A minibinder against the quinol monooxygenase YgiN

The surface that concerns us is a helical patch on YgiN, a quinol monooxygenase from Pedobacter, where a few hydrophobic side chains sit among lysines, an arginine and other polar groups. Nothing here was measured: every structure and every effect on binding was predicted.

The target sequence was: MVTYLTIFQTNDENASRGLELIFSKLRKNTPSEPGCISYKIYTEVNNPLRSYILEIWMSQEQFEDHGEVAAANGYVKQALVFTTGPIETFQIIEK

The starting binder, 80 residues long, was: KDEVRELLKELKEIKKDLGDELSEEELELLDVAIDLAEDILNDDDVDDDEYDALVSFARWVINMLREKVKKKKSKKKKKR

In silico complex, binder last:
């Protein structure tokens, strides 16, 4: 089991709204992908310009396969239209 | 629902009528907006927050692209 946290930063609320629409598609489509245990999206209470995806996959390979699906569907390129710089992804462990 | 259909129609009209005046980056944003609007209309399980988000985003895209075309026409003098 692997857990990843991905951070998205925008520089205005309109870009954040556009990014939220991409998140809606990911939220609906990702749980049916092989190995997806959990896929949840968050925004900071007082900062609508920063968003987080917390995702749990059965294996590293399935997480990487998801990354290829998202890239093939254009979601990564679309998200980069809205974000300021690269999307940051960190593998994390529950303690 | 009807508002999303109207916005999608306007987005497609902008692409058809103004596409030659838009940069590749602007066309990519417009294509994303069209794709997202079509997805919302084809999804039977969309909540009110998702509809509101699309409406806000699509209106922003429309206004921003029209403003950029309007700047190209800024040399056009007002009627005297």
């Amino acid at each position: 089991m692997v857990t990843y946290l991905t951070i998205f930063q925008t520089n205005d609320e309109n870009a954040s709204r556009g990014l939220e629409l991409i998140f809606s598609k990911l939220r609906k489509n990702t749980p049916s992908e092989p190995g997806c245990i959990s896929y949840k999206i968050y925004t900071e209470v007082n900062n609508p310009l920063r968003s987080y995806i917390l995702e749990i996959w059965m294996s590293q390979e399935q997480f990487e396969d998801h990354g290829e699906v998202a890239a093939a569907n254009g979601y990564v390129k679309q998200a980069l239209v809205f974000t300021t710089g690269p999307i940051e992804t960190f593998q994390i462990i529950e303690k | 629902k009807d508002e999303v259909r109207e916005l999608l129609k306007e987005l497609k009209e902008i692409k058809k009528d103004l596409g030659d005046e838009l940069s590749e980056e602007e066309l990519e944003l417009l294509d994303v907006a069209i794709d997202l609007a079509e997805d919302i209309l084809n999804d039977d399980d969309v909540d009110d927050d998702e509809y509101d988000a699309l409406v806000s985003f699509a209106r922003w895209v429309i206004n921003m692209l029209r403003e950029k075309v309007k700047k190209k026409k800024s040399k056009k003098k007002k009627k005297r």

The binder covered the patch with its second and third helices and the loop between them, spanning target residues Asn14 to Lys28 and Lys77 to Phe82. Each design was made from the best so far, the incumbent, and compared with it.

1. We begin with alanine in place of the binder's Leu29, isoleucine for Val32, proline for Glu50 and tyrosine for Trp60. Predicted recognition of the target was poorer. Leu29 and Val32 had rested on the target's Phe82, Trp60 on its Asn14, and Glu50 had bonded to its Ser24 and Lys28. The variant could not be placed reliably. Proline removed a charge and may have disturbed helix 3, but no single substitution could be blamed.

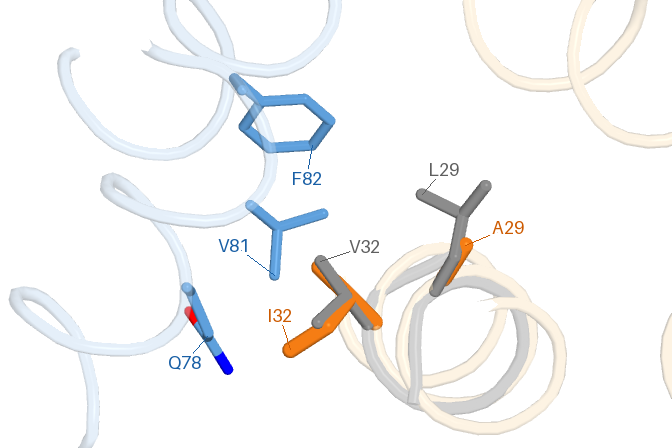
Ile32 and Ala29 laid onto the earlier pose near target Gln78, Val81 and Phe82, with old side chains gray, new ones orange and the target's residues blue. These views use one predicted model apiece and draw its polar contacts as dashes; a bond that most other predictions lack is treated as absent in the text.

2. Next came aspartate in place of the binder's Val46 and arginine for Phe57. Taken together, the model suggested, these may well bind the target less tightly than the incumbent. Val46 had only grazed the target's Lys28, whereas Phe57 had nestled among its Arg17, Gly18, Leu21 and Phe82. No convincing complex emerged, plausibly because a positive charge suited neither that greasy site nor the neighboring arginine.

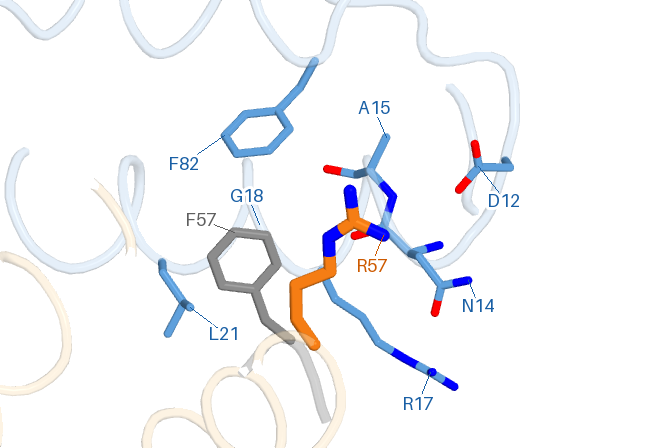
Arg57 laid onto the earlier pose among target Arg17, Gly18, Leu21 and Phe82.

3. This design had lysine in place of the binder's Glu50. Set against the incumbent, it was a weaker predicted binder. The glutamate had made a hydrogen bond to the target's Ser24 and a salt bridge to its Lys28; with lysine, the docking became uncertain. Reversing the charge presumably turned attraction into repulsion.

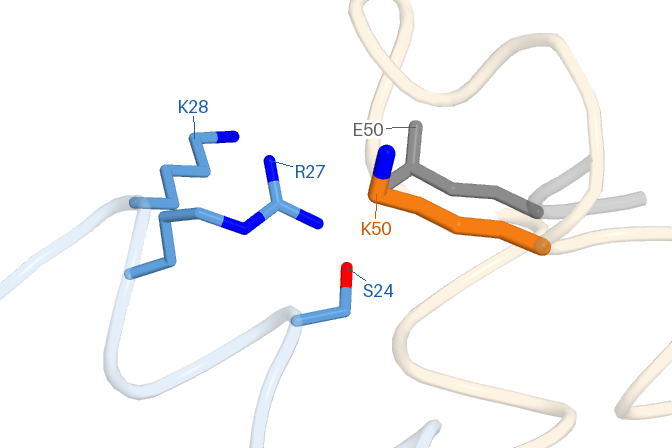
Lysine in place of Glu50, beside target Ser24, Arg27 and Lys28.

4. With tyrosine in place of the binder's Glu28, computed affinity fell. This glutamate, on helix 2, had formed a salt bridge with the target's Lys77. A neutral ring could not replace that pairing, which may be why the model no longer settled on a binding position.

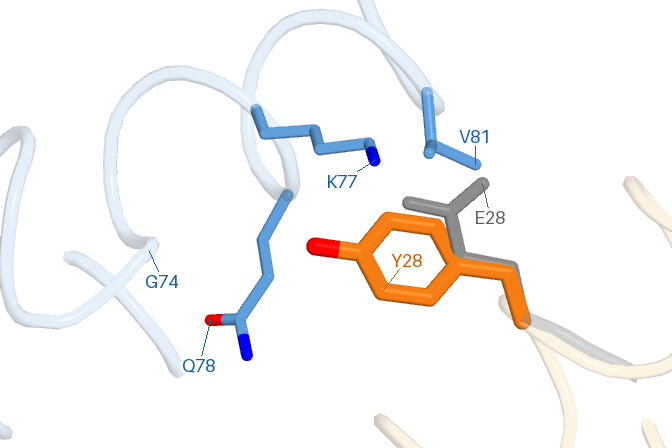
Tyr28 laid onto the earlier pose near target Lys77, Gln78 and Val81.

5. Here the binder had glutamine in place of Leu36, arginine for Asp39, asparagine for Asp45 and aspartate for Glu50. The calculation suggested poorer binding. Leu36 had lain against the target's Leu21 and Lys25, Asp39 had paired with that lysine, and Asp45 and Glu50 had held its Lys28. No dependable arrangement remained. Lost hydrophobic contact and an arginine facing a lysine were both plausible causes.

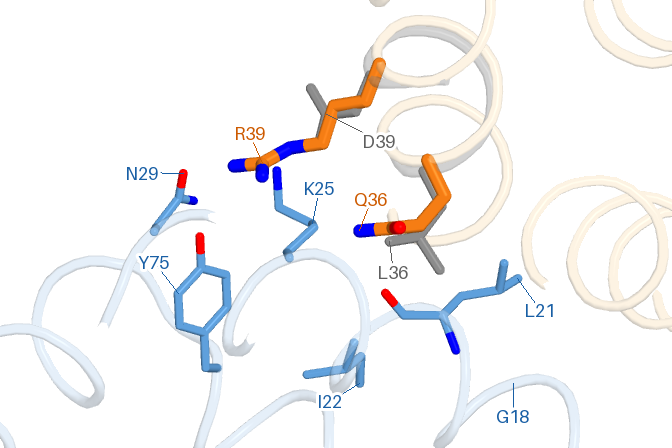
Gln36 and Arg39 laid onto the earlier pose near target Leu21, Ile22 and Lys25.

6. Then came aspartate in place of the binder's Glu28, proline for Asp35, and phenylalanine for both Leu54 and Trp60. The model said these weakened the interface. Glu28, Leu54 and Trp60 had met the target's Lys77, Leu21 and Asn14 respectively, while Asp35 had only brushed its Gln78. The new complex was too uncertain to read, though proline within helix 2 was a natural suspect.

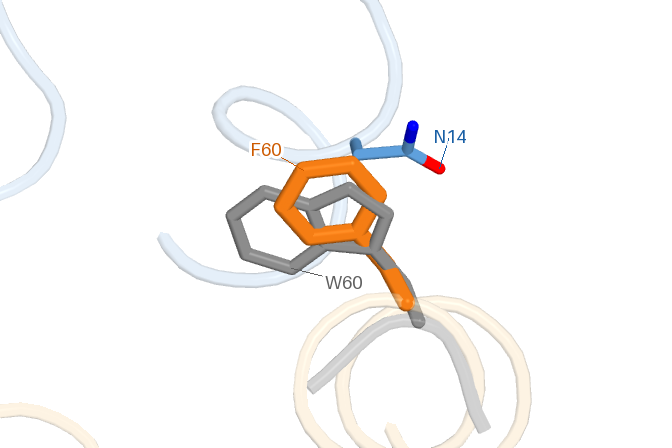
Phenylalanine in place of Trp60, laid onto the earlier pose beside target Asn14.

7. With aspartate in place of the binder's Ser56, predicted recognition of the target was better. The serine, on helix 3, had just reached the target's Arg17, and the aspartate made no consistent contact, so direct interactions did not explain the gain. A negative charge near that arginine may have helped at a distance. This design became the incumbent.

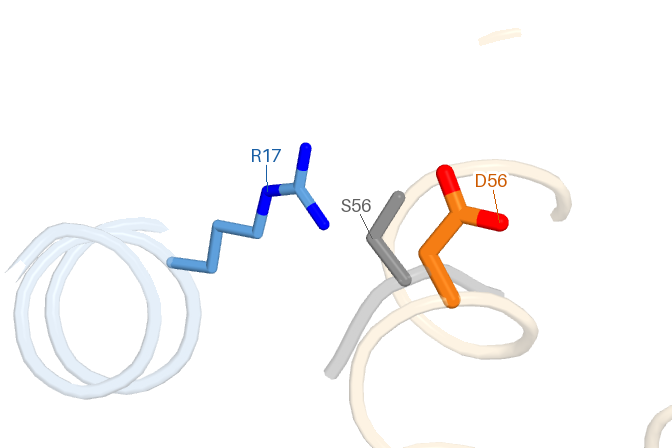
Aspartate in place of Ser56, near target Arg17.

8. Now consider threonine in place of the binder's Val32. Taken alone, this substitution may well loosen binding, according to the prediction. Valine had fitted against the target's Gln78, Val81 and Phe82; the variant had no trustworthy placement. Threonine is similar in shape but trades a methyl for a hydroxyl, and perhaps this particular interface could not spare the hydrophobic contact.

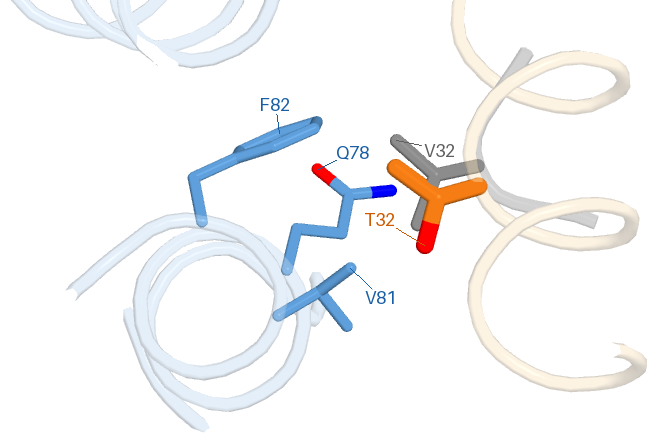
Threonine in place of Val32, facing target Gln78, Val81 and Phe82.

9. This design carried glutamate in place of the binder's Asp35 and valine for Ala53. Set against the incumbent, it was a stronger binder in the model. Both old side chains had scarcely reached the target. The longer Glu35 now hydrogen-bonded to the target's Gln78, and the bulkier Val53 pressed against its Arg17 and Leu21. Either or both could have supplied the gain, and both were kept.

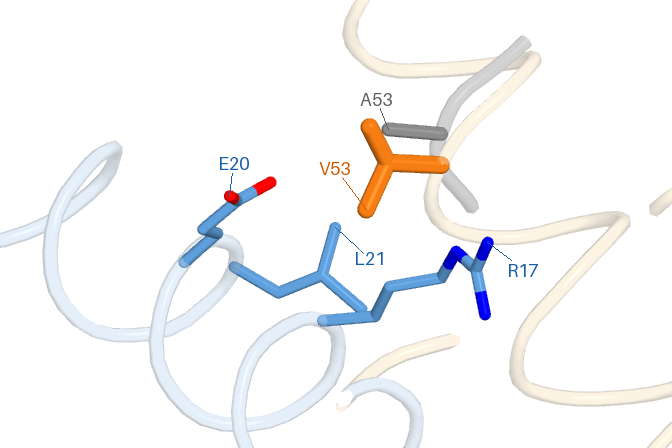
Valine in place of Ala53, with target Arg17, Glu20 and Leu21.

10. With valine in place of the binder's Glu35, leucine for Asp39, methionine for Glu50 and phenylalanine for Trp60, predicted affinity fell steeply. The three acids had bonded to the target's Gln78, Lys25, Ser24 and Lys28, and Trp60 had covered its Asn14. No credible complex was found. Hydrophobic side chains were probably poor partners for this polar rim.

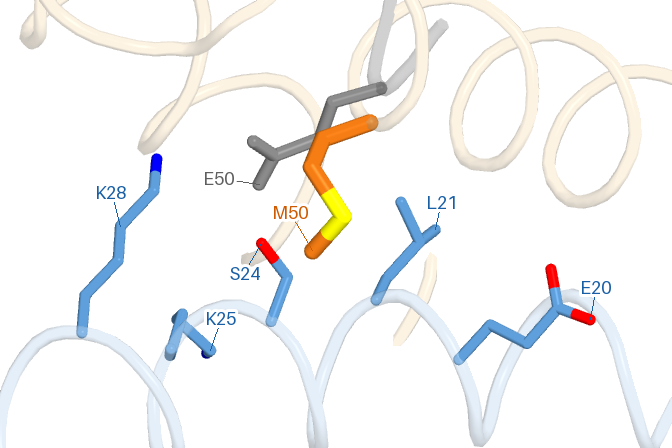
Met50 laid onto the earlier pose near target Leu21, Ser24 and Lys28.

11. Here the binder had threonine in place of Val32, valine for Ile40 and asparagine for Lys79. The calculation suggested better binding, and all three were carried forward. Thr32 retained contact with the target's Gln78 and Phe82 but not Val81. Val40 lost a marginal touch on the target's Leu21, and position 79 stayed off the interface. These contacts did not account for the gain. Given design 8, the effect of threonine apparently depended on the surrounding sequence, which now included Glu35 and Val53.

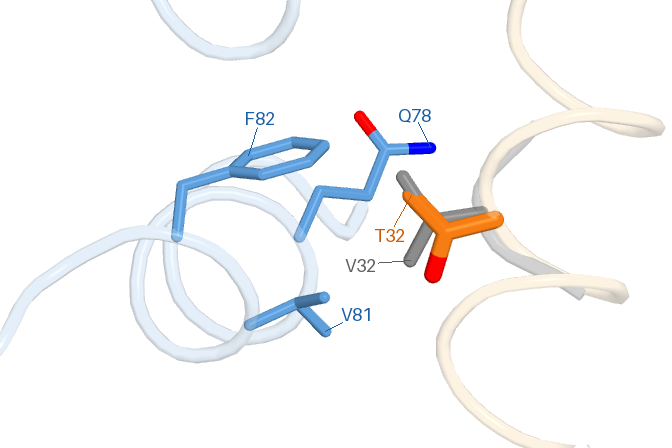
Threonine in place of Val32, near target Gln78, Val81 and Phe82.

12. Next was proline in place of the binder's Asp2. The model said this strengthened the interface, and it entered the incumbent. Neither residue held any lasting contact with the target, so the reason was unclear. Proline often suits the start of a helix, and it may have steadied helix 1.

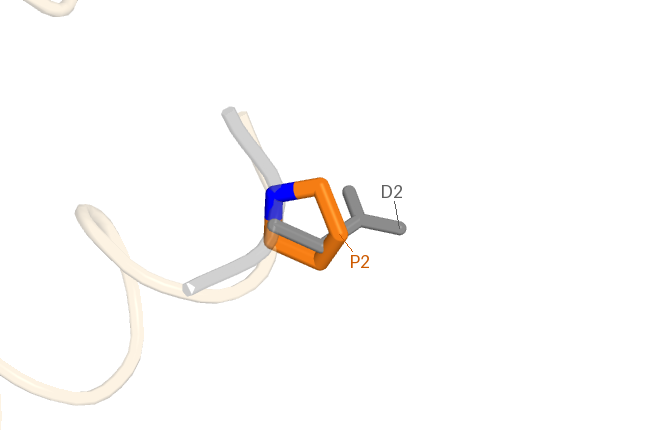
Proline in place of Asp2, with no target residue close enough to draw.

13. With isoleucine in place of the binder's Leu29, tryptophan for Asp39, arginine for Glu50 and glutamine for Leu54, predicted recognition was far poorer. The leucines had leaned on the target's Val81 and Leu21, and the acids had paired with its Lys25 and Lys28. The variant could not be docked with confidence. Arg50 repeated the charge reversal of design 3, although the other substitutions may have contributed.

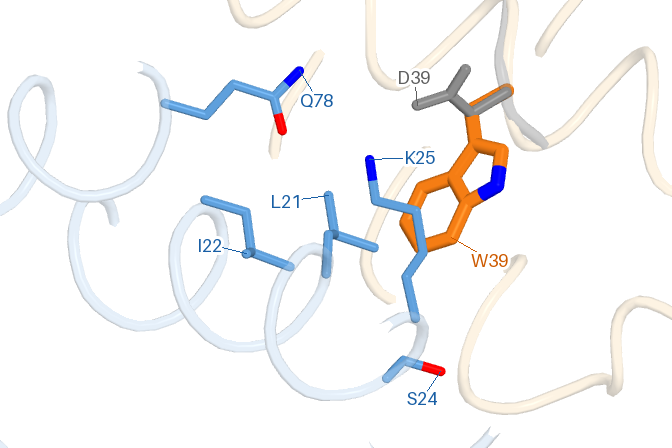
Trp39 laid onto the earlier pose near target Leu21, Ile22 and Lys25.

14. This design had glycine in place of the binder's Lys75. Taken alone, it was expected to bind about as tightly as the incumbent. The position lay late in helix 3 and engaged the target neither before nor after, consistent with the lack of effect. The lysine stayed.

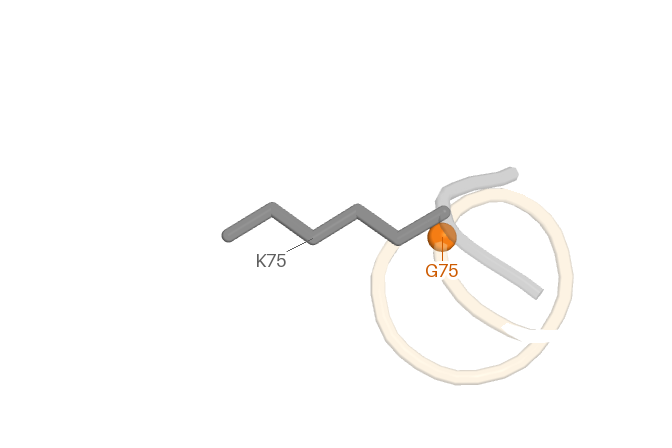
Glycine in place of Lys75, with no target residue within drawing range.

15. Then came glutamine in place of the binder's Glu10, methionine for Tyr51, histidine for Met64 and threonine for Lys78. Set against the incumbent, this was a stronger predicted binder, and all four were kept. None of these positions, old or new, steadily touched the target. The binder's Phe57 did regain its starting contact with the target's Arg17, hinting at an indirect adjustment that could not be assigned to one substitution.

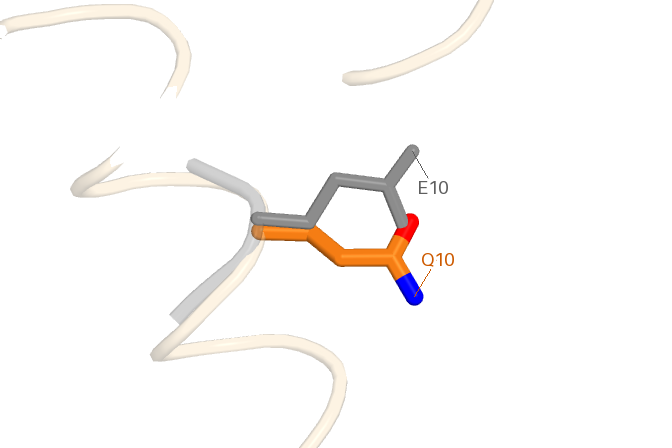
Glutamine in place of Glu10, with no target residue near enough to show.

16. With alanine in place of the binder's Asp39, alanine for Val46 and isoleucine for Val55, computed affinity stayed about level. Position 39 exchanged its salt bridge to the target's Lys25 for a backbone hydrogen bond, while the binder's Asp43 and Glu50 gained salt bridges to that lysine, possibly compensating. Position 46 still only skimmed the target's Lys28, and position 55 stayed clear. The incumbent stood.

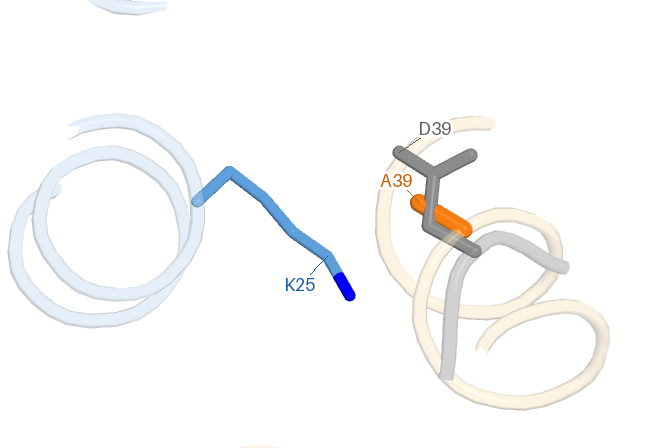
Alanine in place of Asp39, beside target Lys25.

The best overall was design 15, which had a confidently modelled interface and was predicted to bind far better than the start.

Its sequence was: KPEVRELLKQLKEIKKDLGDELSEEELELLDTAIELAEDVLNDDDVDDDEMDVLVDFARWVINHLREKVKKKKSKKKTNR

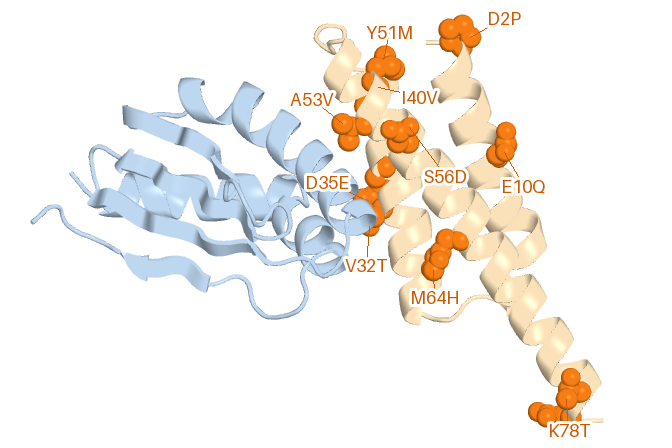
The final complex, with the target pale blue, the binder pale orange and side chains that differ from the start as orange spheres.

So what did this target want? The predictions favored a hydrophobic center, with the binder's Leu36, Val53, Leu54 and Phe57 gathered around the target's Leu21, and Leu36 and Phe57 also reaching its Phe82. At the edge, the binder's Trp60 covered the target's Asn14, though it was never varied alone. Binder position 32 held a small branched side chain against the target's Gln78 and Phe82, with threonine acceptable only in the later setting.

Around that center, the predictions favored acids. The binder's Glu50 and Asp43 paired with the target's Lys28, Asp39 with Lys25 and Glu35 with Gln78, while Asp56 ended up against Arg17. The binder's Glu28 fared better than tyrosine, although it finally rested on the target's Val81 and no longer bridged to Lys77. Asp39 appeared dispensable when neighboring acids took over its partner.

The clearest thing to avoid was a positive charge at binder position 50. Designs that stripped several rim acids, put polar groups at positions 36, 54 or 57, or placed proline within an interface helix were also disfavored, though those changes always came with others. Some predicted gains arose away from the interface, where contacts alone offered little guidance.